The target is cell division protein ZapA from Desulfurobacteriaceae.

Target sequence: MSLPETVEVVICGRKFNIKTDKDPEYVKSLAQKLESIVEKIRAGNSKVTFDKALIVASFYILDENESLRKRIQDLSTENKKLEEGAKILKKLAP

Starting minibinder: MSERERFKERIHDLRERLGRLLRKMESGEDLSIEDVKDWLDDLRDFAREFREKFGVGAIPDLL

Predicted complex (target, then binder):
Amino acid sequence: MSLPETVEVVICGRKFNIKTDKDPEYVKSLAQKLESIVEKIRAGNSKVTFDKALIVASFYILDENESLRKRIQDLSTENKKLEEGAKILKKLAP
Amino acid sequence: MSERERFKERIHDLRERLGRLLRKMESGEDLSIEDVKDWLDDLRDFAREFREKFGVGAIPDLL
Repeated sequence: MSLPETVEVVICGRKFNIKTDKDPEYVKSLAQKLESIVEKIRAGNSKVTFDKALIVASFYILDENESLRKRIQDLSTENKKLEEGAKILKKLAP
Repeated sequence: MSERERFKERIHDLRERLGRLLRKMESGEDLSIEDVKDWLDDLRDFAREFREKFGVGAIPDLL
């Protein structure tokens, strides 16, 4: 488990060897998810090469990650406001 | 050189670097974790800057 091993995955008909210490079934599930995204991009334009489709997929994944990071920051800010409000109410209570 | 042409050069470089990483993965050669991280960081910087100027939907037009 702790030592890296090679996992063979297939993405859009291309074989890749991934050296990883992750569970092989987990890695294969990630490959399947990535394939789904790439296939959607190529369905919109069948002339898109695999490398171009992968760049577009990577861009959308990174954009979603940034949106989630911002959402986490917003929730953290809201939580701090609620904590301050609770302190104020506690000071006002007899 | 226009800002759009500068983005086009950056995405071309990212595409070529990705091609080399993919070929290593296909052949079973060891990947440099630092090269993968550098590629991802550069793509993240590109995506943030490009989205601010042109929006998410315009990236396919660059390719």

Every structure and binding effect described here comes from computational prediction, not from experiment.

## Design 1: R15K

Binder R15, on helix 1, forms a salt bridge with target D51, hydrogen-bonds to T49 and lies against the similarly charged K52. Swapping it for lysine ranks worse than the starting design, which remains the parent (the best design so far). The complex cannot be modelled reliably, so the cause is unclear, but keeping the positive charge is evidently not enough.

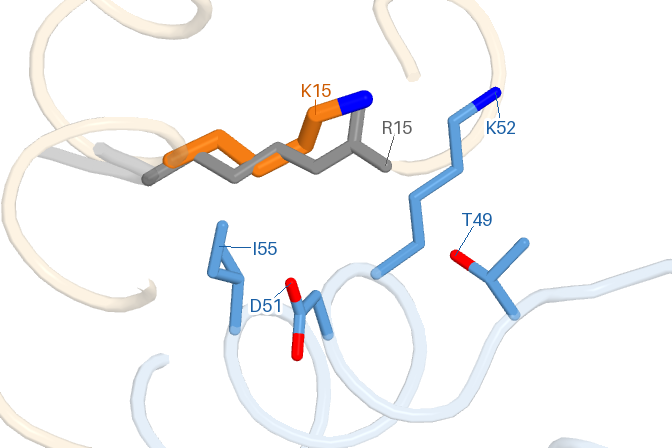
R15K, with the old side chain in gray, the new one in orange and target T49, D51, K52 and I55 in blue. In every panel, a dashed line is a polar contact in that particular model; some don't hold up in repeat predictions, and the text doesn't count them.

## Design 2: E26Y

Farther along helix 1, binder E26 pairs with target R14 and rests against F16. Tyrosine here is expected to hurt. There is no dependable model of its contacts, but a neutral ring cannot keep the salt bridge, which is the likely cost.

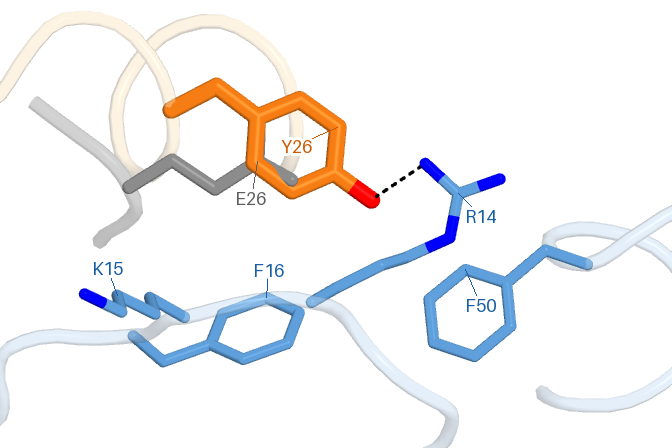
E26Y beside target R14, K15, F16 and F50.

## Design 3: L63D

The binder's C-terminal L63 touches target K52 and I55, and its backbone hydrogen-bonds to K52. The aspartate variant ranks worse, and its placement on ZapA is uncertain. An acid could in principle pair with the lysine, but hydrophobic contact probably matters more here.

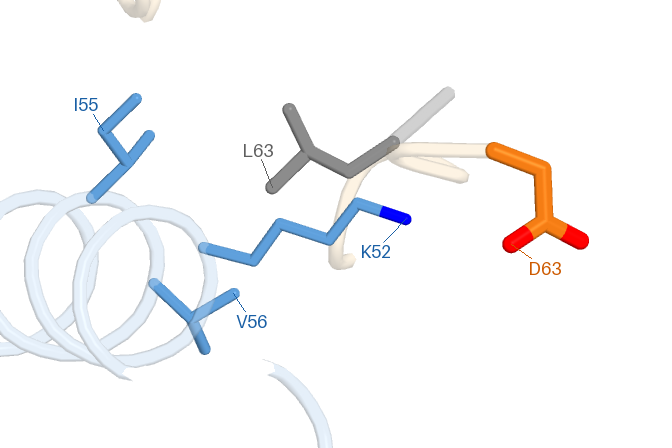
L63D near target K52, I55 and V56.

## Design 4: L43I + R51N

Both swaps are on binder helix 2, where L43 sits against target S58 and L62, and R51 forms a salt bridge with target D63. Together they are expected to hurt. No trustworthy structure results. Isoleucine's branching may fit the helix less well, and asparagine gives up the charge pair, but the two effects cannot be separated.

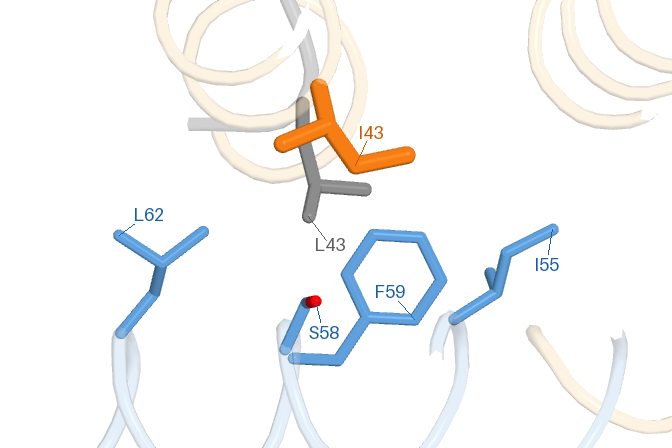
L43I with target I55, S58, F59 and L62.

## Design 5: P60E

Binder P60, in helix 3, only grazes target V56 and Y60. Glutamate ranks better, and this design becomes the parent.

E60 hydrogen-bonds to target Y60. Binder F46 and F50 now reach target F59 and binder V56 reaches target D63, while binder L63 lets go of target K52. The gain may come from both the new bond and a more regular helix, since proline lacks the backbone NH that helices use for hydrogen bonding.

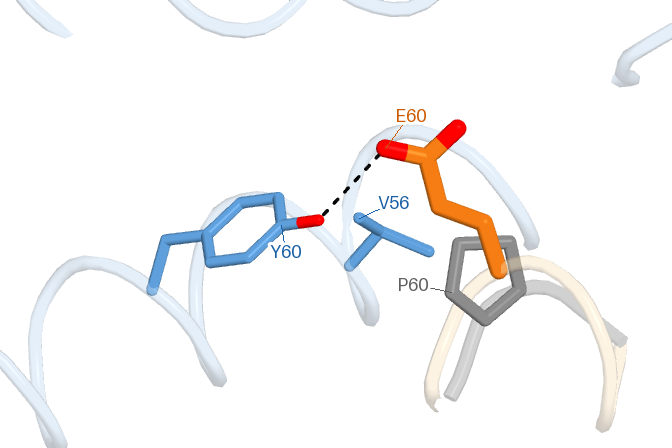
P60E next to target V56 and Y60.

## Design 6: I59E

Binder I59, also in helix 3, lies against the rings of target F59 and Y60. Glutamate at this position ranks far worse. The model settles on no reliable arrangement, but the swap probably pushes a charge into an aromatic patch, where it would shed water without gaining a partner.

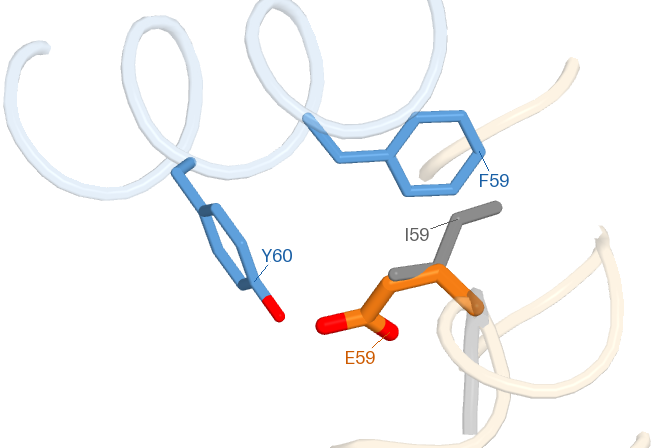
I59E with target F59 and Y60.

## Design 7: R44V

Binder R44 on helix 2 leans on target L62. Valine is expected to hurt. Its contacts cannot be assigned with confidence. Arginine's long hydrocarbon stem may reach the leucine where valine cannot, and valine is also a poorer helix former.

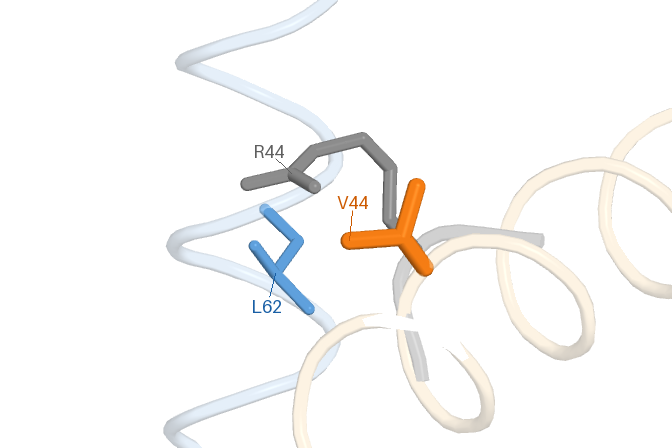
R44V alongside target L62.

## Design 8: L22Y

Binder L22 on helix 1 meets a hydrophobic cluster of target F16, F50 and L54. Tyrosine is expected to hurt badly. With no credible model of the complex, a reasonable guess is that the cluster cannot accommodate the polar hydroxyl at the tip of the ring.

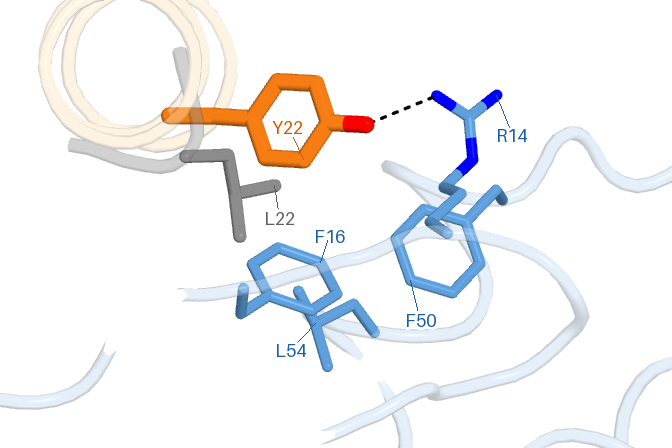
L22Y among target R14, F16, F50 and L54.

## Design 9: I11F

Binder I11, early in helix 1, contacts target I55. Phenylalanine ranks better and joins P60E in the parent.

F11 touches both I55 and V56 of the target. Binder I59 also gains target V56 and binder L63 gains target N45 and V48, although binder W39 loses target I55. Replacing the β-branched isoleucine may let this whole region settle more comfortably on the target helix.

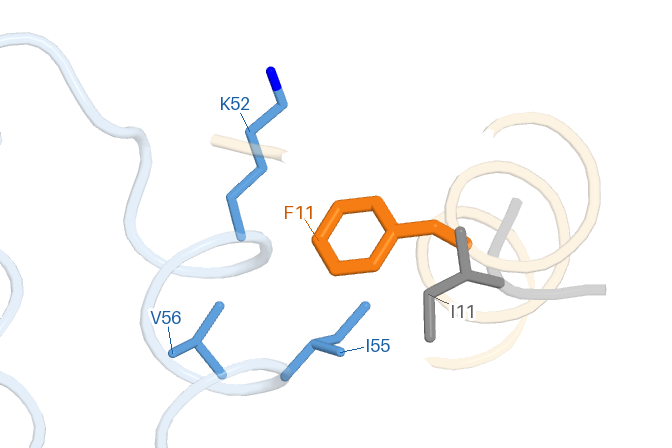
I11F facing target K52, I55 and V56.

## Design 10: L63F

In the current parent, binder L63 sits among target N45, V48, K52 and V56. Phenylalanine ranks worse.

The ring keeps the last three contacts and trades N45 for target I41. Binder E60 loses a hydrogen bond to target N45, while binder R48 gains a salt bridge with target E66. The bulkier terminus seems to disturb the fit around N45 by more than the new contacts repay.

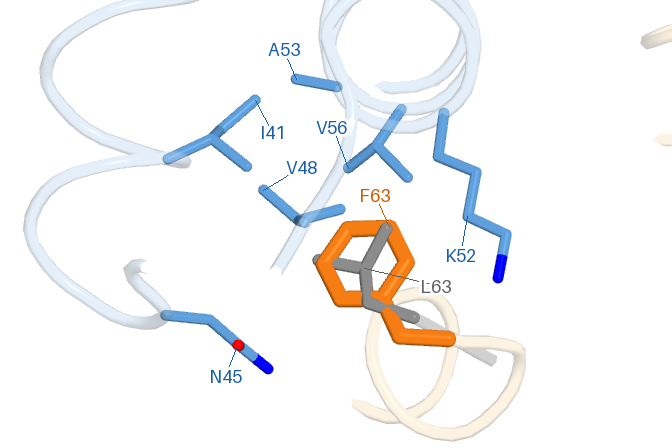
L63F surrounded by target I41, N45, V48, K52, A53 and V56.

## Design 11: V56Y

The binder's own V56, in helix 3, rests on target F59 and Y60. The swap to tyrosine is expected to hurt. Y56 keeps both contacts and adds target D63, but binder F11 comes away from target V56. A large ring here may shift the binder enough to loosen packing elsewhere.

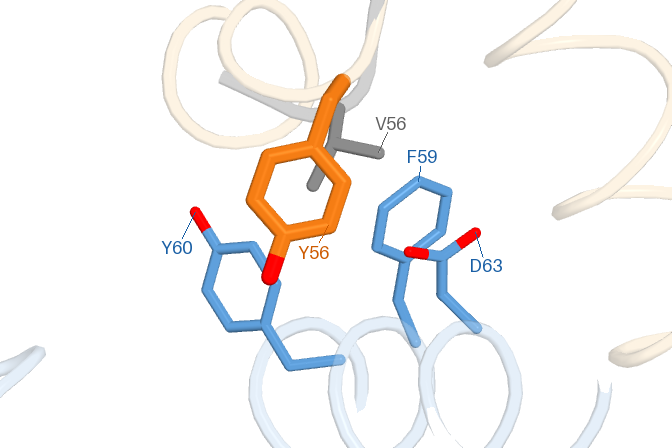
V56Y against target F59, Y60 and D63.

## Design 12: R15A

Binder R15 still has its salt bridge to target D51 and hydrogen bond to T49, and it lies against K52 and I55. Alanine is expected to help, and it is carried forward.

A15 touches only target K52, while binder M25, W39 and R44 pick up target I18, I55 and L62, respectively. Removing a long cation from beside K52 plausibly outweighs the lost polar contacts, and alanine favors helices. This also fits R15K, which keeps the positive charge.

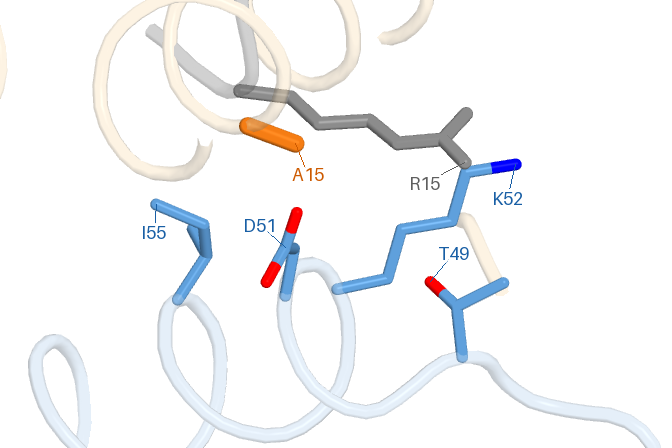
R15A near target T49, D51, K52 and I55.

## Design 13: L22S

This swap puts serine in place of binder L22, which contacts target F16, F50 and L54. It ranks worse than the parent. S22 hydrogen-bonds to target R14 but leaves the cluster, and binder M25 loses both its backbone bond to target N17 and its contact with I18. One polar bond is apparently a poor exchange for that packing.

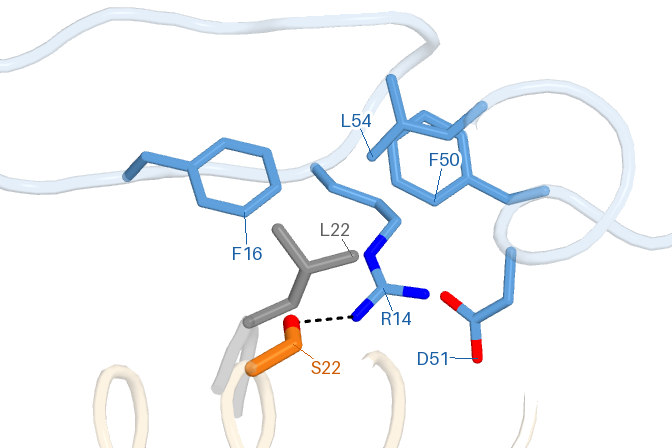
L22S with target R14, F16, F50, D51 and L54.

## Design 14: I59L

Binder I59 now touches target V56, F59 and Y60. Its isomer leucine is expected to hurt. L59 meets the same three residues, and binder F46 even gains a contact with target F59, so the contacts do not explain the result.

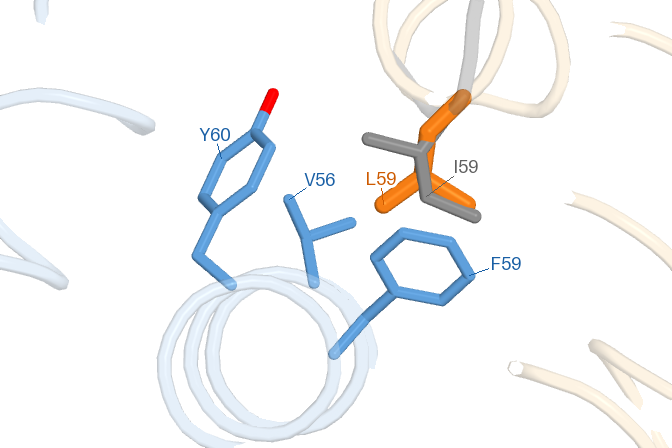
I59L beside target V56, F59 and Y60.

## Design 15: E26H

Binder E26 pairs with target R14, touches F16 and, in this parent, bonds through its backbone to N17. Histidine ranks worse. H26 instead hydrogen-bonds to the backbone of target K15, and binder L22 and M25 lose their links to target L54 and N17. As with tyrosine, the missing negative charge opposite R14 is the likely reason.

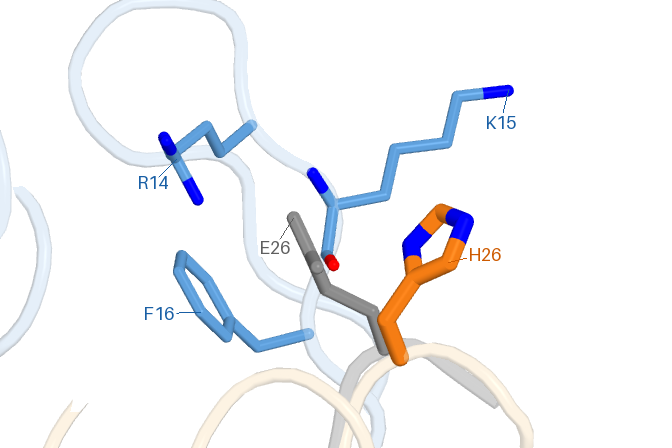
E26H next to target R14, K15 and F16.

## Design 16: G19D + L43E

Binder G19 on helix 1 just brushes target D51, and binder L43 on helix 2 contacts target L62. The double swap is expected to hurt.

D19 presses against the similarly charged D51, E43 hydrogen-bonds to target S58 but leaves L62, and the backbone bonds to target N17 disappear. Repulsion, lost hydrophobic contact or both could be responsible.

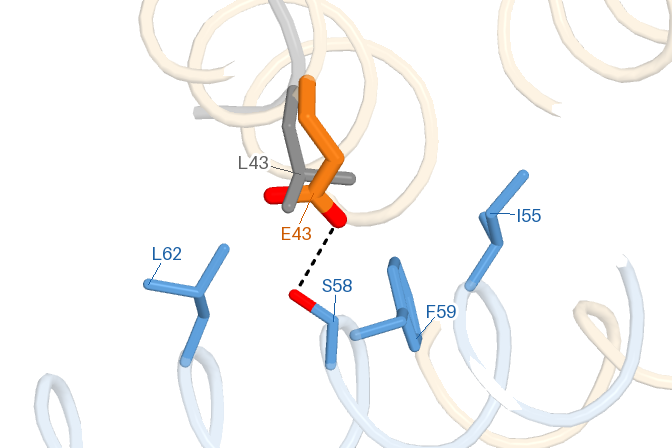
L43E near target I55, S58, F59 and L62.

## Design 17: L22F

Here phenylalanine replaces binder L22 against target F16, F50 and L54. It ranks about the same, so the parent keeps leucine.

F22 retains all three contacts and adds target D51, while binder M25 slips off target N17 and I18, and binder L18 trades target I55 for D51. Gains and losses may cancel. Since a ring is tolerated, tyrosine's hydroxyl looks like the problem in L22Y.

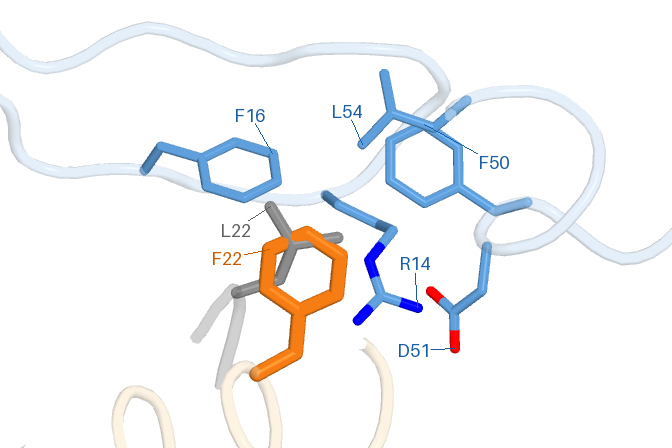
L22F among target R14, F16, F50, D51 and L54.

## Design 18: F11L + W39F

Binder F11 touches target K52, I55 and V56, and binder W39 on helix 2 also contacts I55. The pair of swaps ranks better and gives the new parent.

L11 keeps only K52, and F39 stays on I55. Binder L14, A15 and R51 gain target I55, D51 and F59, respectively, though the backbone bonds to target N17 go and binder L22 leaves target L54. Two smaller side chains may let their neighbors close in around I55, but neither swap can be credited alone.

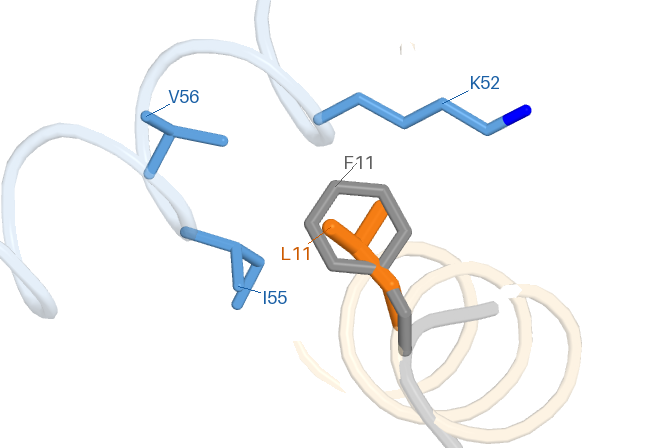
F11L with target K52, I55 and V56.

## What the predictions favor

Design 18 is the best overall and ranks far better than the start, from which it differs by I11L + R15A + W39F + P60E.

Final sequence: MSERERFKERLHDLAERLGRLLRKMESGEDLSIEDVKDFLDDLRDFAREFREKFGVGAIEDLL

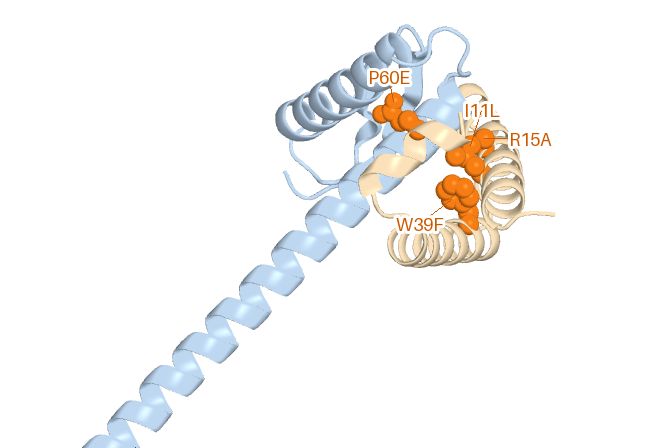
The whole final complex, with ZapA in pale blue, the binder in pale orange and side chains that differ from the start as orange spheres.

The predictions favor a hydrophobic binder face covering two parts of ZapA. Along the target helix carrying I55, V56, F59, Y60 and L62, the binder supplies L14, L18, F39, L43, A47, F50, V56, I59 and L63. Fit matters more than bulk: binder position 56 prefers valine to tyrosine, 59 prefers isoleucine to leucine, 63 prefers leucine to phenylalanine, and L11 with F39 outranks the larger pair. At the target's F16 and F50, binder position 22 does best with leucine or phenylalanine.

Polar groups are favored where they have a partner, as binder E26 has in target R14 and binder E60 in target Y60 and N45. Binder R51 pairs with target D63, though its contribution is never isolated, and arginine is preferred to valine at binder position 44. Beside target K52, binder position 15 favors small, neutral alanine even at the price of a salt bridge.

The swaps most worth avoiding put a charge or hydroxyl into the hydrophobic patches, above all glutamate at binder position 59 and tyrosine at 22.